# Fitting a minibinder to a BolA family protein

The target is a BolA family transcriptional regulator from Acetobacteraceae: MNNNSTRADRIREILERELAPTHLEIHDDSARHAHHASAKALGQGGETHFNVAVTSARFDGLGRIARHRLVNTLLAPEFESGLHALSLVLEAEESV

The starting design is a 94-residue minibinder: MLKELLEEAKKEYGNKNFKLNVYEKDGDYVLSIIKIKDPTKAGKIEATDEKIKFSWYKDKNDASTLREFEAEWDGPEKEKTIKDAVEFIIEELQ

Here is the predicted structure of the unmutated complex.
């Protein structure tokens, strides 16, 4: 077994721990973006772009952008190590 | 109507600390945000009928500082979403 985790693995671990989601999907979309100028400017096309879907009661009472703000905070170490872009679907368990 | 929503956010959030501008690119509208005292801190909101993308650099000379988020419009008020995104970017560029 490899002794290195992928960014997808680390994102899953963080989101499971911090958000206790009832639904969590993570897809590395970096290959679709590998030919884009932003991927070339950062030097690699790997593990930089993710599609993430989360359903969590931690989003209850939070507006759309506040949910993004929370995820940005939780994943700060990953952004600092090469995560570049997220396409997010963030669902609350209850609407306000 | 997207242009008007971005112009309204420009009017509301432009101040002595942040310069906001609205412009057209390839038929879409962009709201740019620049920290006046440190113009290396800059962000933008790109809106279409289907989605919003918002992004910023904490230092535009360092590509590793880019953060970029994308969400589809799936029902909520676009005006509130745009204003909330501006506030998020401004907070990050403090």
């Amino acid at each position: 077994m490899n002794n290195n985790s992928t960014r997808a693995d680390r994102i899953r671990e963080i989101l499971e721990r911090e958000l206790a989601p009832t639904h969590l999907e993570i897809h590395d979309d970096s290959a679709r973006h590998a030919h884009h100028a932003s991927a070339k400017a950062l030097g690699q096309g790997g593990e930089t772009h993710f599609n993430v879907a989360v359903t969590s009661a931690r989003f209850d009472g939070l507006g759309r952008i506040a949910r993004h703000r929370l995820v940005n905070t939780l994943l700060a170490p990953e952004f600092e190590s090469g995560l570049h872009a997220l396409s997010l679907v963030l669902e609350a368990e209850e609407s306000v | 109507m997207l242009k008007e929503l971005l112009e309204e956010a420009k009017k509301e959030y432009g101040n002595k600390n942040f310069k906001l501008n609205v412009y057209e690119k390839d038929g879409d509208y962009v709201l740019s945000i620049i920290k006046i005292k440190d113009p290396t801190k800059a962000g933008k909101i790109e809106a279409t009928d289907e989605k919003i993308k918002f992004s910023w650099y904490k230092d535009k000379n360092d590509a590793s500082t880019l953060r970029e988020f994308e969400a589809e419009w799936d029902g909520p008020e676009k005006e509130k979403t745009i204003k909330d995104a501006v506030e998020f970017i401004i907070e990050e560029l403090q």

The site combines a strand edge with a helical face. The binder's fifth strand pairs with the backbone of target Leu86 and Leu88, while binder Phe69 nestles among target His68, Asn72, Phe79 and those leucines. The binder's second helix covers target Ile65 and forms a salt bridge with target Arg69.

All structures and binding changes here are computed, not measured in the lab. Each step makes its replacements in the current lead, the best design so far.

## Around target Ile65

Step 1. If F54I and P76R are made, binding to the target is likely to be poorer. Binder Phe54 rests against target Ile65 and His68, whereas binder Pro76 sits in a loop without steady target contact. The variant cannot be placed reliably, so contacts cannot tell us which replacement is responsible.

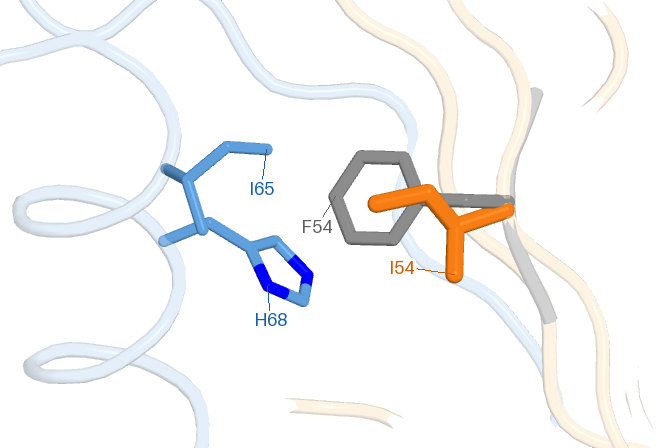
Binder F54I beside target Ile65 and His68, with the old side chain gray, the new one orange and target residues blue. Throughout, dashed lines are the polar contacts of just the one model drawn; only those that persist from model to model count as bonds in the text.

Step 2. The P76Y and A85W changes are predicted to hurt binding. Binder Ala85, on the second helix, lies against target Ile65. Tryptophan may be too bulky there, but the modelled complex is uncertain and the loop changes too. The starting design remains the current lead.

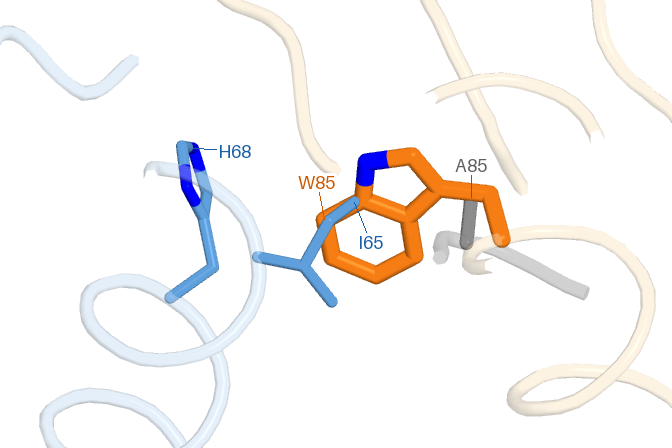
Binder A85W with target Ile65 and His68.

## The fifth strand and its neighbours

Step 3. The sequence containing L66G, E68H and A71S is predicted to bind much more tightly. All three lie on the fifth strand. Binder His68 keeps the glutamate's contacts with target Ala85 and Leu86, and adds packing and hydrogen bonds, including backbone pairing, with target His84. Binder Gly66 largely gives up the leucine's contact with that histidine, while binder Ser71 only grazes the target.

Plausibly, glycine makes room while histidine extends the strand pairing, though their effects are not separated. This design becomes the current lead.

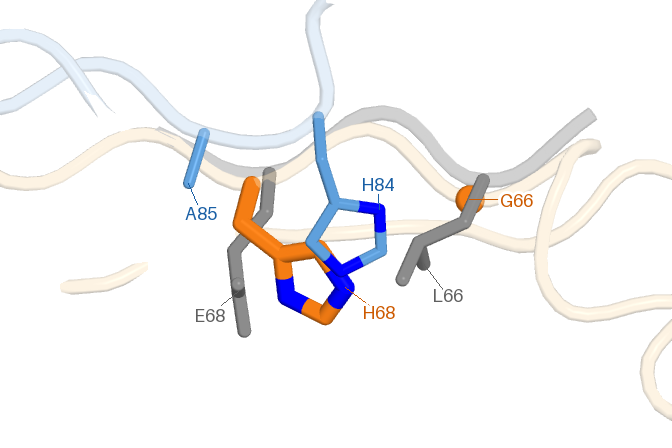
Binder E68H and L66G with target His84 and Ala85.

Step 4. In our computational screen, H68Y with D84E is predicted to weaken binding. Binder Tyr68 preserves the backbone pairing but loses the histidine's packing and additional hydrogen bond with target His84, suggesting that a ring alone is insufficient. Binder Glu84 still meets target Ile65, while binder Asp74 loses its salt bridge to target Arg64. Neither replacement is kept.

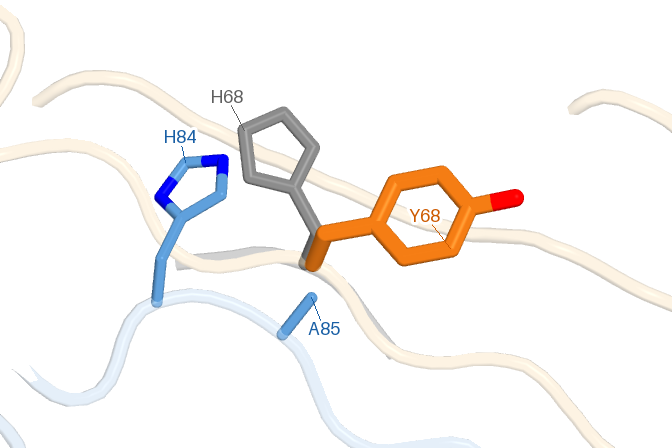
Binder H68Y with target His84 and Ala85.

Step 5. G66Y, F69T and S71W, within the binding strand, are predicted to strongly disfavor binding. No dependable arrangement of the complex emerges. Threonine probably cannot fill the largely hydrophobic pocket that binder Phe69 occupies, and large rings replacing binder Gly66 and Ser71 may crowd the interface. The current lead stands.

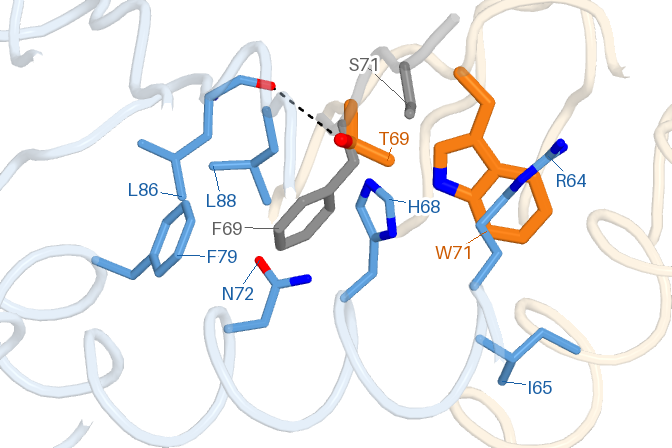
Binder F69T and S71W with target Arg64, Ile65, His68, Asn72, Phe79, Leu86 and Leu88.

## The helical face and its rim

Step 6. If E70V, E87D and F88Y are made, binding is likely to be much poorer. Binder Val70 retains the strand pairing, and binder Asp87 gains a salt bridge to target Arg69. Binder Tyr88 hydrogen-bonds to target Asn72 but loses the phenylalanine's packing against target His68 and Asn72; binder Trp56 also stops packing on that asparagine. The new polar contacts may not repay the lost packing, and the set is dropped.

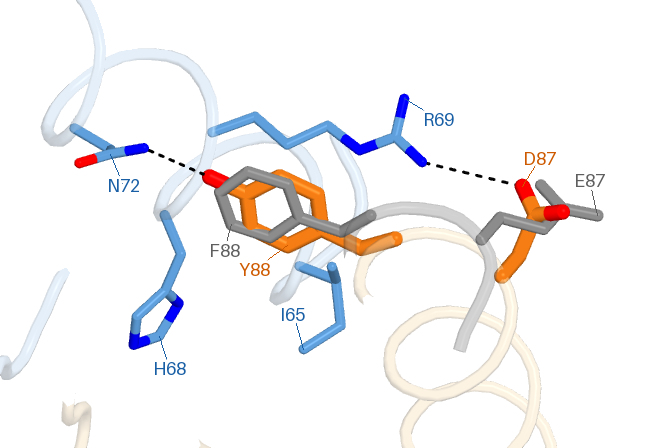
Binder F88Y and E87D with target Ile65, His68, Arg69 and Asn72.

Step 7. The W56F and T81I changes are roughly neutral for predicted binding. Binder Ile81 reaches target Arg64 as well as Ile65, but the smaller binder Phe56 only brushes target Asn72, and binder Glu70 stops packing against target Ser87. Gains and losses may cancel. The current lead is unchanged.

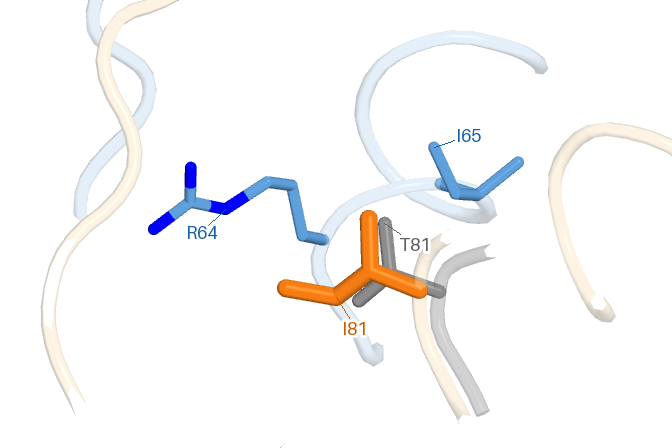
Binder T81I with target Arg64 and Ile65.

Step 8. The sequence containing R67A, E72K and E87K is expected to bind much more loosely. Binder Ala67 still touches target Phe79, but binder Lys72 loses a backbone hydrogen bond to target Arg64, and binder Glu70 no longer pairs with target Leu86. Swapping glutamates for lysines near target Arg64 and Arg69 could introduce charge repulsion. None is carried forward.

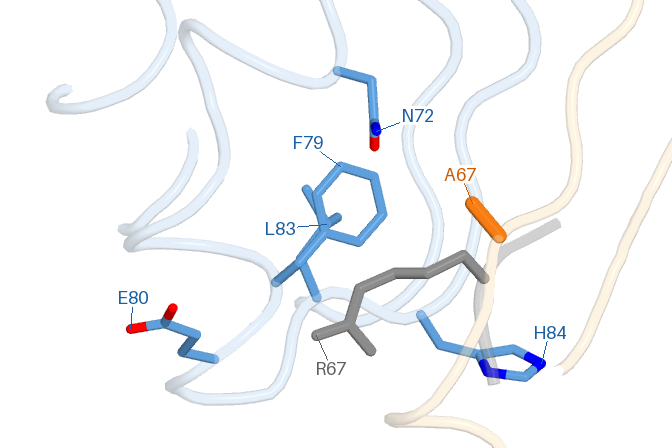
Binder R67A with target Asn72, Phe79, Glu80, Leu83 and His84.

Step 9. In our screen, S64G with W73D is predicted to weaken binding greatly, and both are set aside. Binder loop residues Ser64 and Trp73 only skim target Leu42 and Arg64, respectively, and their replacements make no lasting contact. Such small contact losses do not explain the result.

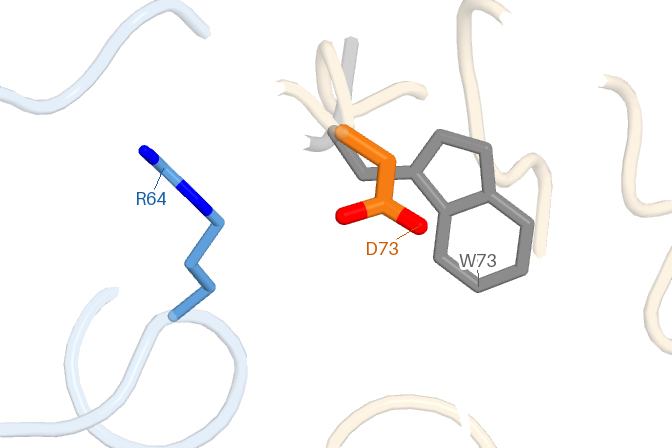
Binder W73D with target Arg64.

Step 10. S71A, T81I and D84E, within the binding region, disfavor modelled binding. Binder Ile81 again reaches target Arg64, binder Glu84 stays on target Ile65, and binder Ala71 remains marginal, now lacking the serine's hydroxyl. The contacts offer no clear cause, and the current lead stays.

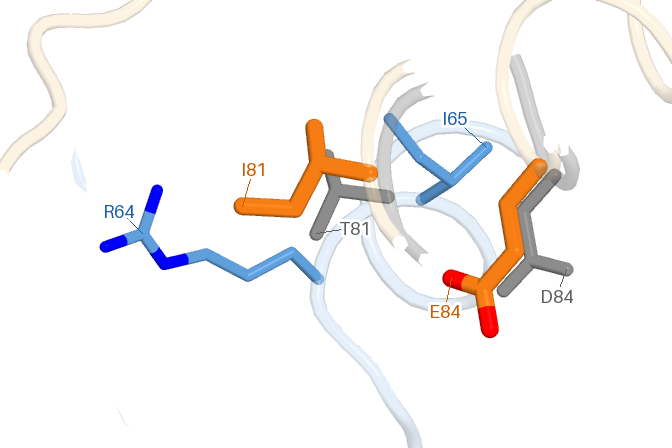
Binder T81I and D84E with target Arg64 and Ile65.

Step 11. If R67H and E91H are made, binding is likely to be poorer. Binder His67 stays against target Phe79 and adds a hydrogen bond to target Asn72. However, binder His91 loses the glutamate's salt bridge to target Arg69, a plausible cost of removing the negative charge. Both are discarded.

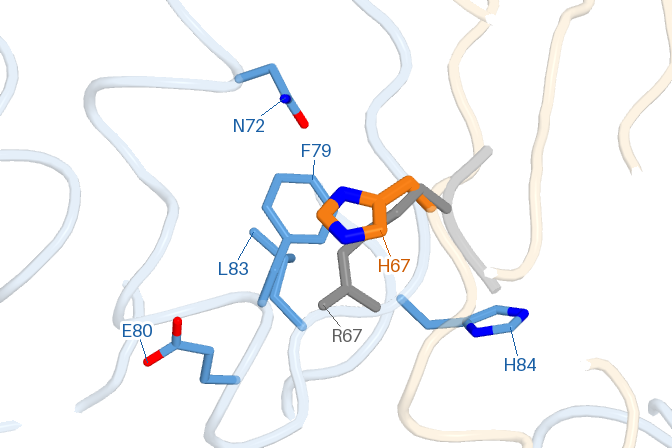
Binder R67H with target Asn72, Phe79, Glu80, Leu83 and His84.

Step 12. The R67Y, S71F and F88I changes are predicted to hurt binding badly. The new rings add packing, but binder Ile88 no longer reaches target His68 or Asn72. Binder Tyr67 now leans on target His84, while binder His68 loses packing and a hydrogen bond there, perhaps through competition for space. The current lead holds.

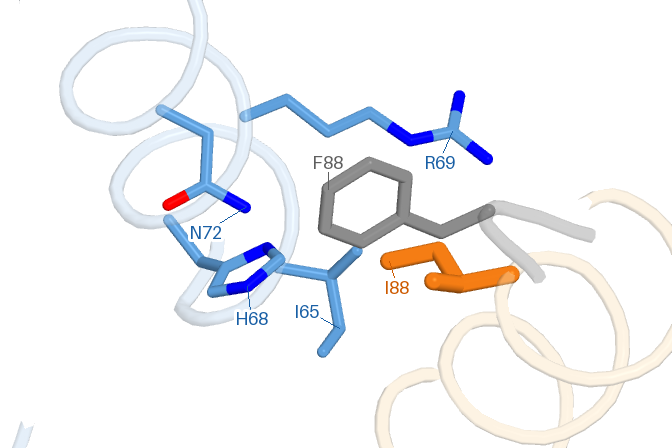
Binder F88I with target Ile65, His68, Arg69 and Asn72.

Step 13. The sequence containing E72P and F88W is predicted to bind more tightly. Binder Pro72 trades a backbone hydrogen bond to target Arg64 for packing against target Val89. Binder Trp88 covers target Ile65, His68, Arg69 and Asn72, as phenylalanine does. The broader ring, the nonpolar proline contact or both may help. This is now the current lead, in which binder Arg67 also hydrogen-bonds to target Asn72.

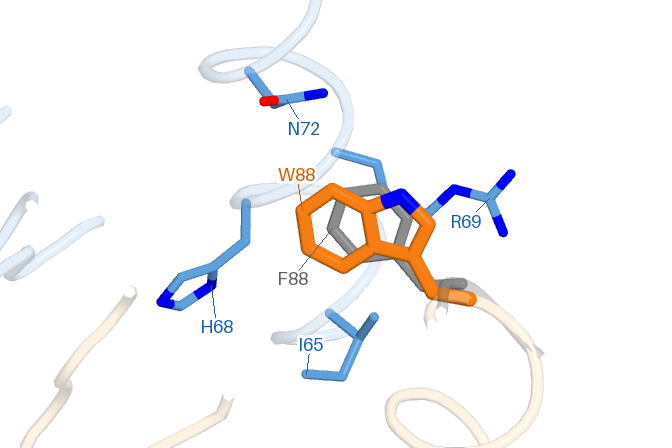
Binder F88W with target Ile65, His68, Arg69 and Asn72.

## Side chains along the paired strands

Step 14. In our screen, K19E with F69Q is predicted to weaken binding. Binder position 19 has no steady target contact either way. Binder Gln69 hydrogen-bonds to target His68 and Asn72 but abandons target Phe79, Leu86 and Leu88, again suggesting that this pocket prefers a hydrophobic ring. Neither replacement is kept.

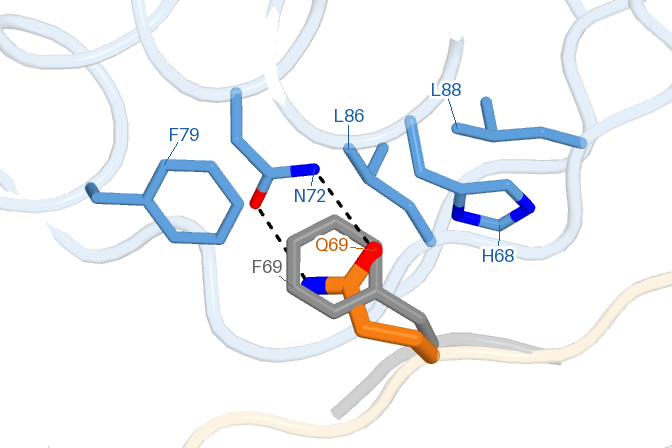
Binder F69Q with target His68, Asn72, Phe79, Leu86 and Leu88.

Step 15. R67E and H68W, within the binding strand, strongly disfavor predicted binding. Binder Glu67 loses the hydrogen bond to target Asn72. Binder Trp68, like tyrosine earlier, keeps the backbone pairing but loses the histidine's other contacts with target His84. Either loss could matter, and the pair is dropped.

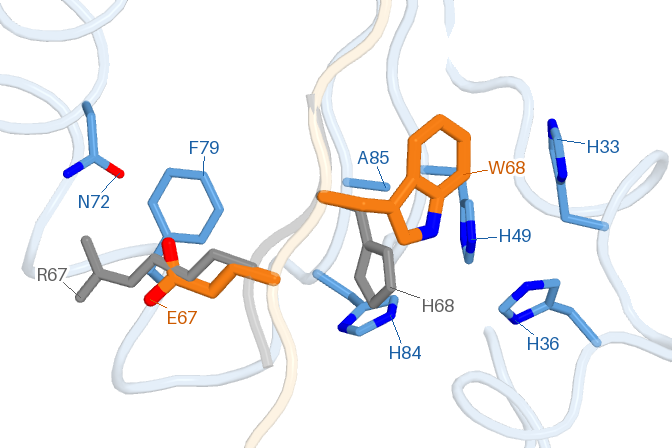
Binder H68W and R67E with target residues including Asn72, Phe79, His84 and Ala85.

Step 16. If F54I and E70Y are made, binding is likely to be better. Binder Tyr70 keeps the pairing with target Leu86 and Leu88 and the contact with target Ser87. Binder Ile54 only grazes target Ile65, and binder Phe69 loses some packing, so the contacts do not explain the gain. Tyrosine's preference for strands may contribute. F54I also appears in step 1, with another partner and background, so its own effect is unresolved. Both replacements join the current lead.

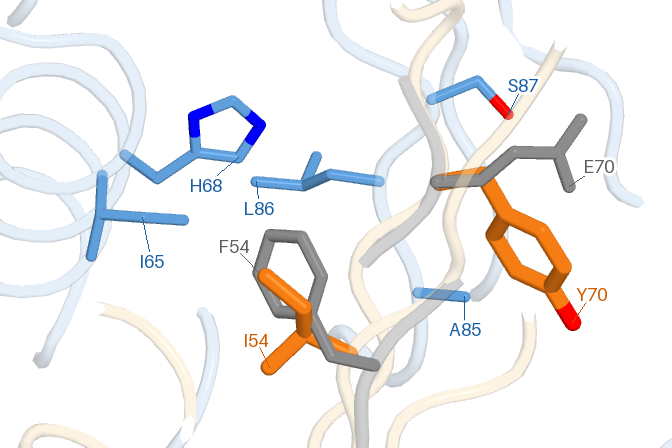
Binder E70Y and F54I with target Ile65, His68, Ala85, Leu86 and Ser87.

Step 17. The G66Y and D74P changes hurt modelled binding severely. Binder Tyr66 presses against target His84, while binder His68 and Arg67 lose hydrogen bonds to target His84 and Asn72, respectively. Bulk may disturb these neighbours, though binder Pro74 could also strain its loop. Neither is retained.

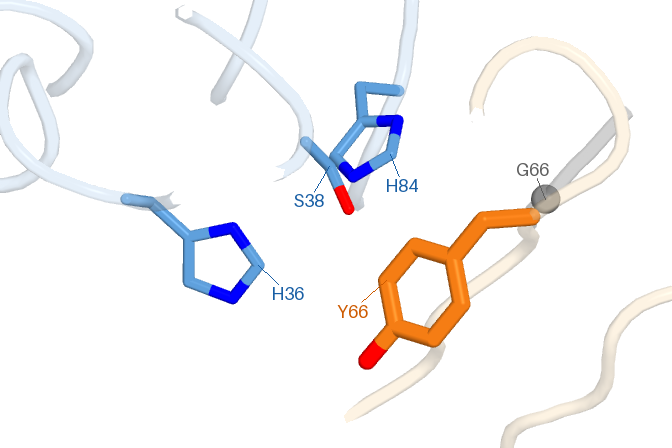
Binder G66Y with target His36, Ser38 and His84.

Step 18. The sequence containing R67K, F69Y and T81I is expected to bind far more loosely. Binder Lys67 preserves the arginine's contacts, and binder Tyr69 and Ile81 add some, but binder Ser71 loses the hydrogen bond it now makes to target His68. Burying the tyrosine hydroxyl may be costly despite its bond to target Asn72. The current lead stays.

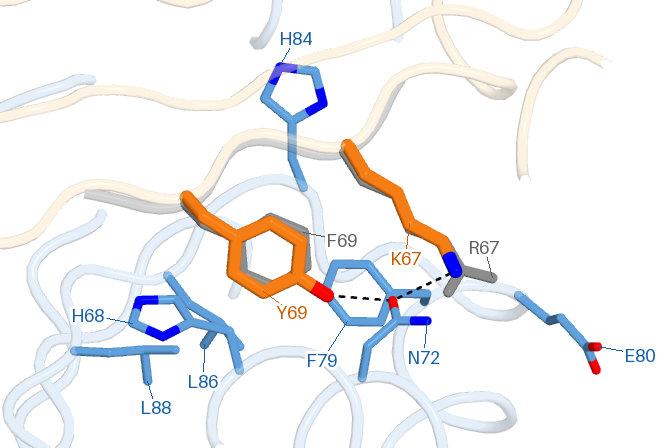
Binder F69Y and R67K with target His68, Asn72, Phe79, Glu80, His84, Leu86 and Leu88.

Step 19. In our screen, Y57H, Y70I and P72Y are predicted to weaken binding greatly. Binder His57 loses the tyrosine's hydrogen bond to target Ser38, and binder Tyr72 loses the proline's contact with target Val89. Binder Arg67 and Ser71 also lose hydrogen bonds. Binder Ile70 maintains the strand pairing, which appears insufficient by itself. The set is dropped.

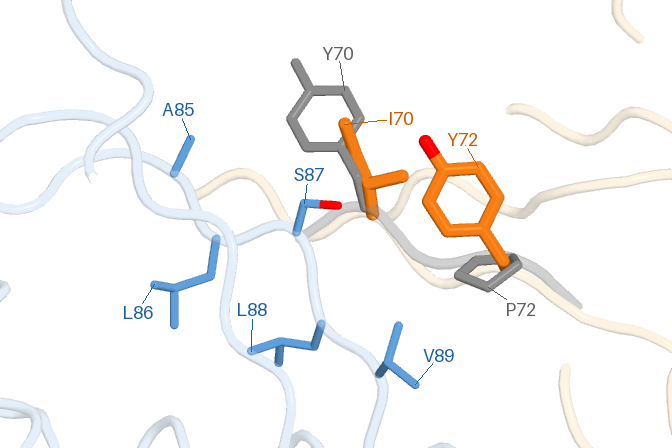
Binder Y70I and P72Y with target Ala85, Leu86, Ser87, Leu88 and Val89.

## The whole interface

The best design comes from step 16 and is predicted to bind far better than the start, with a confidently modelled interface. It carries F54I, L66G, E68H, E70Y, A71S, E72P and F88W.

Its sequence is: MLKELLEEAKKEYGNKNFKLNVYEKDGDYVLSIIKIKDPTKAGKIEATDEKIKISWYKDKNDASTGRHFYSPWDGPEKEKTIKDAVEWIIEELQ

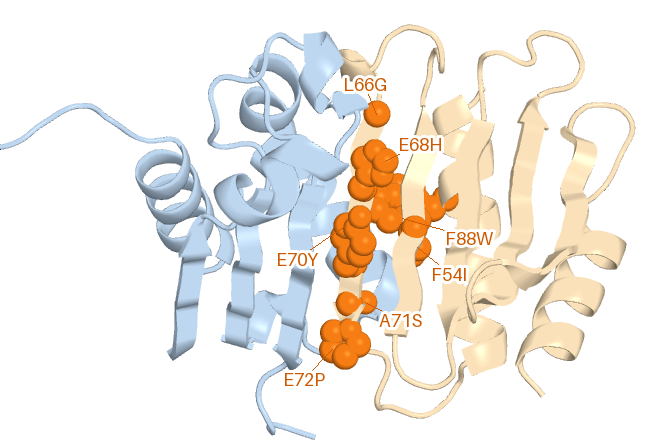
The final complex, with the target pale blue, the binder pale orange and side chains that differ from the start as orange spheres.

Because every step combines replacements, the preferences of single positions are inferences. The predictions favor a binder strand that pairs with target His84, Leu86 and Leu88. Along it, they favor a small Gly66, Arg67 reaching target Asn72 and Phe79, a histidine at 68 bonding to target His84, and Phe69 in the hydrophobic pocket. Binder Tyr70 lies on target Ser87, binder Ser71 bonds to target His68, and binder Pro72 meets target Val89.

On the binder's helix, they favor a compact Ala85 against target Ile65, a broad aromatic such as Trp88, and an acidic Glu91 opposite target Arg69. The binder changes to avoid, on this evidence, are bulk at 66 or 85, larger rings at 68, polar groups at 69, tyrosine or isoleucine at 88, and positive charges near the target's arginines. Added contacts often accompany poorer predicted binding when established ones are lost along the way.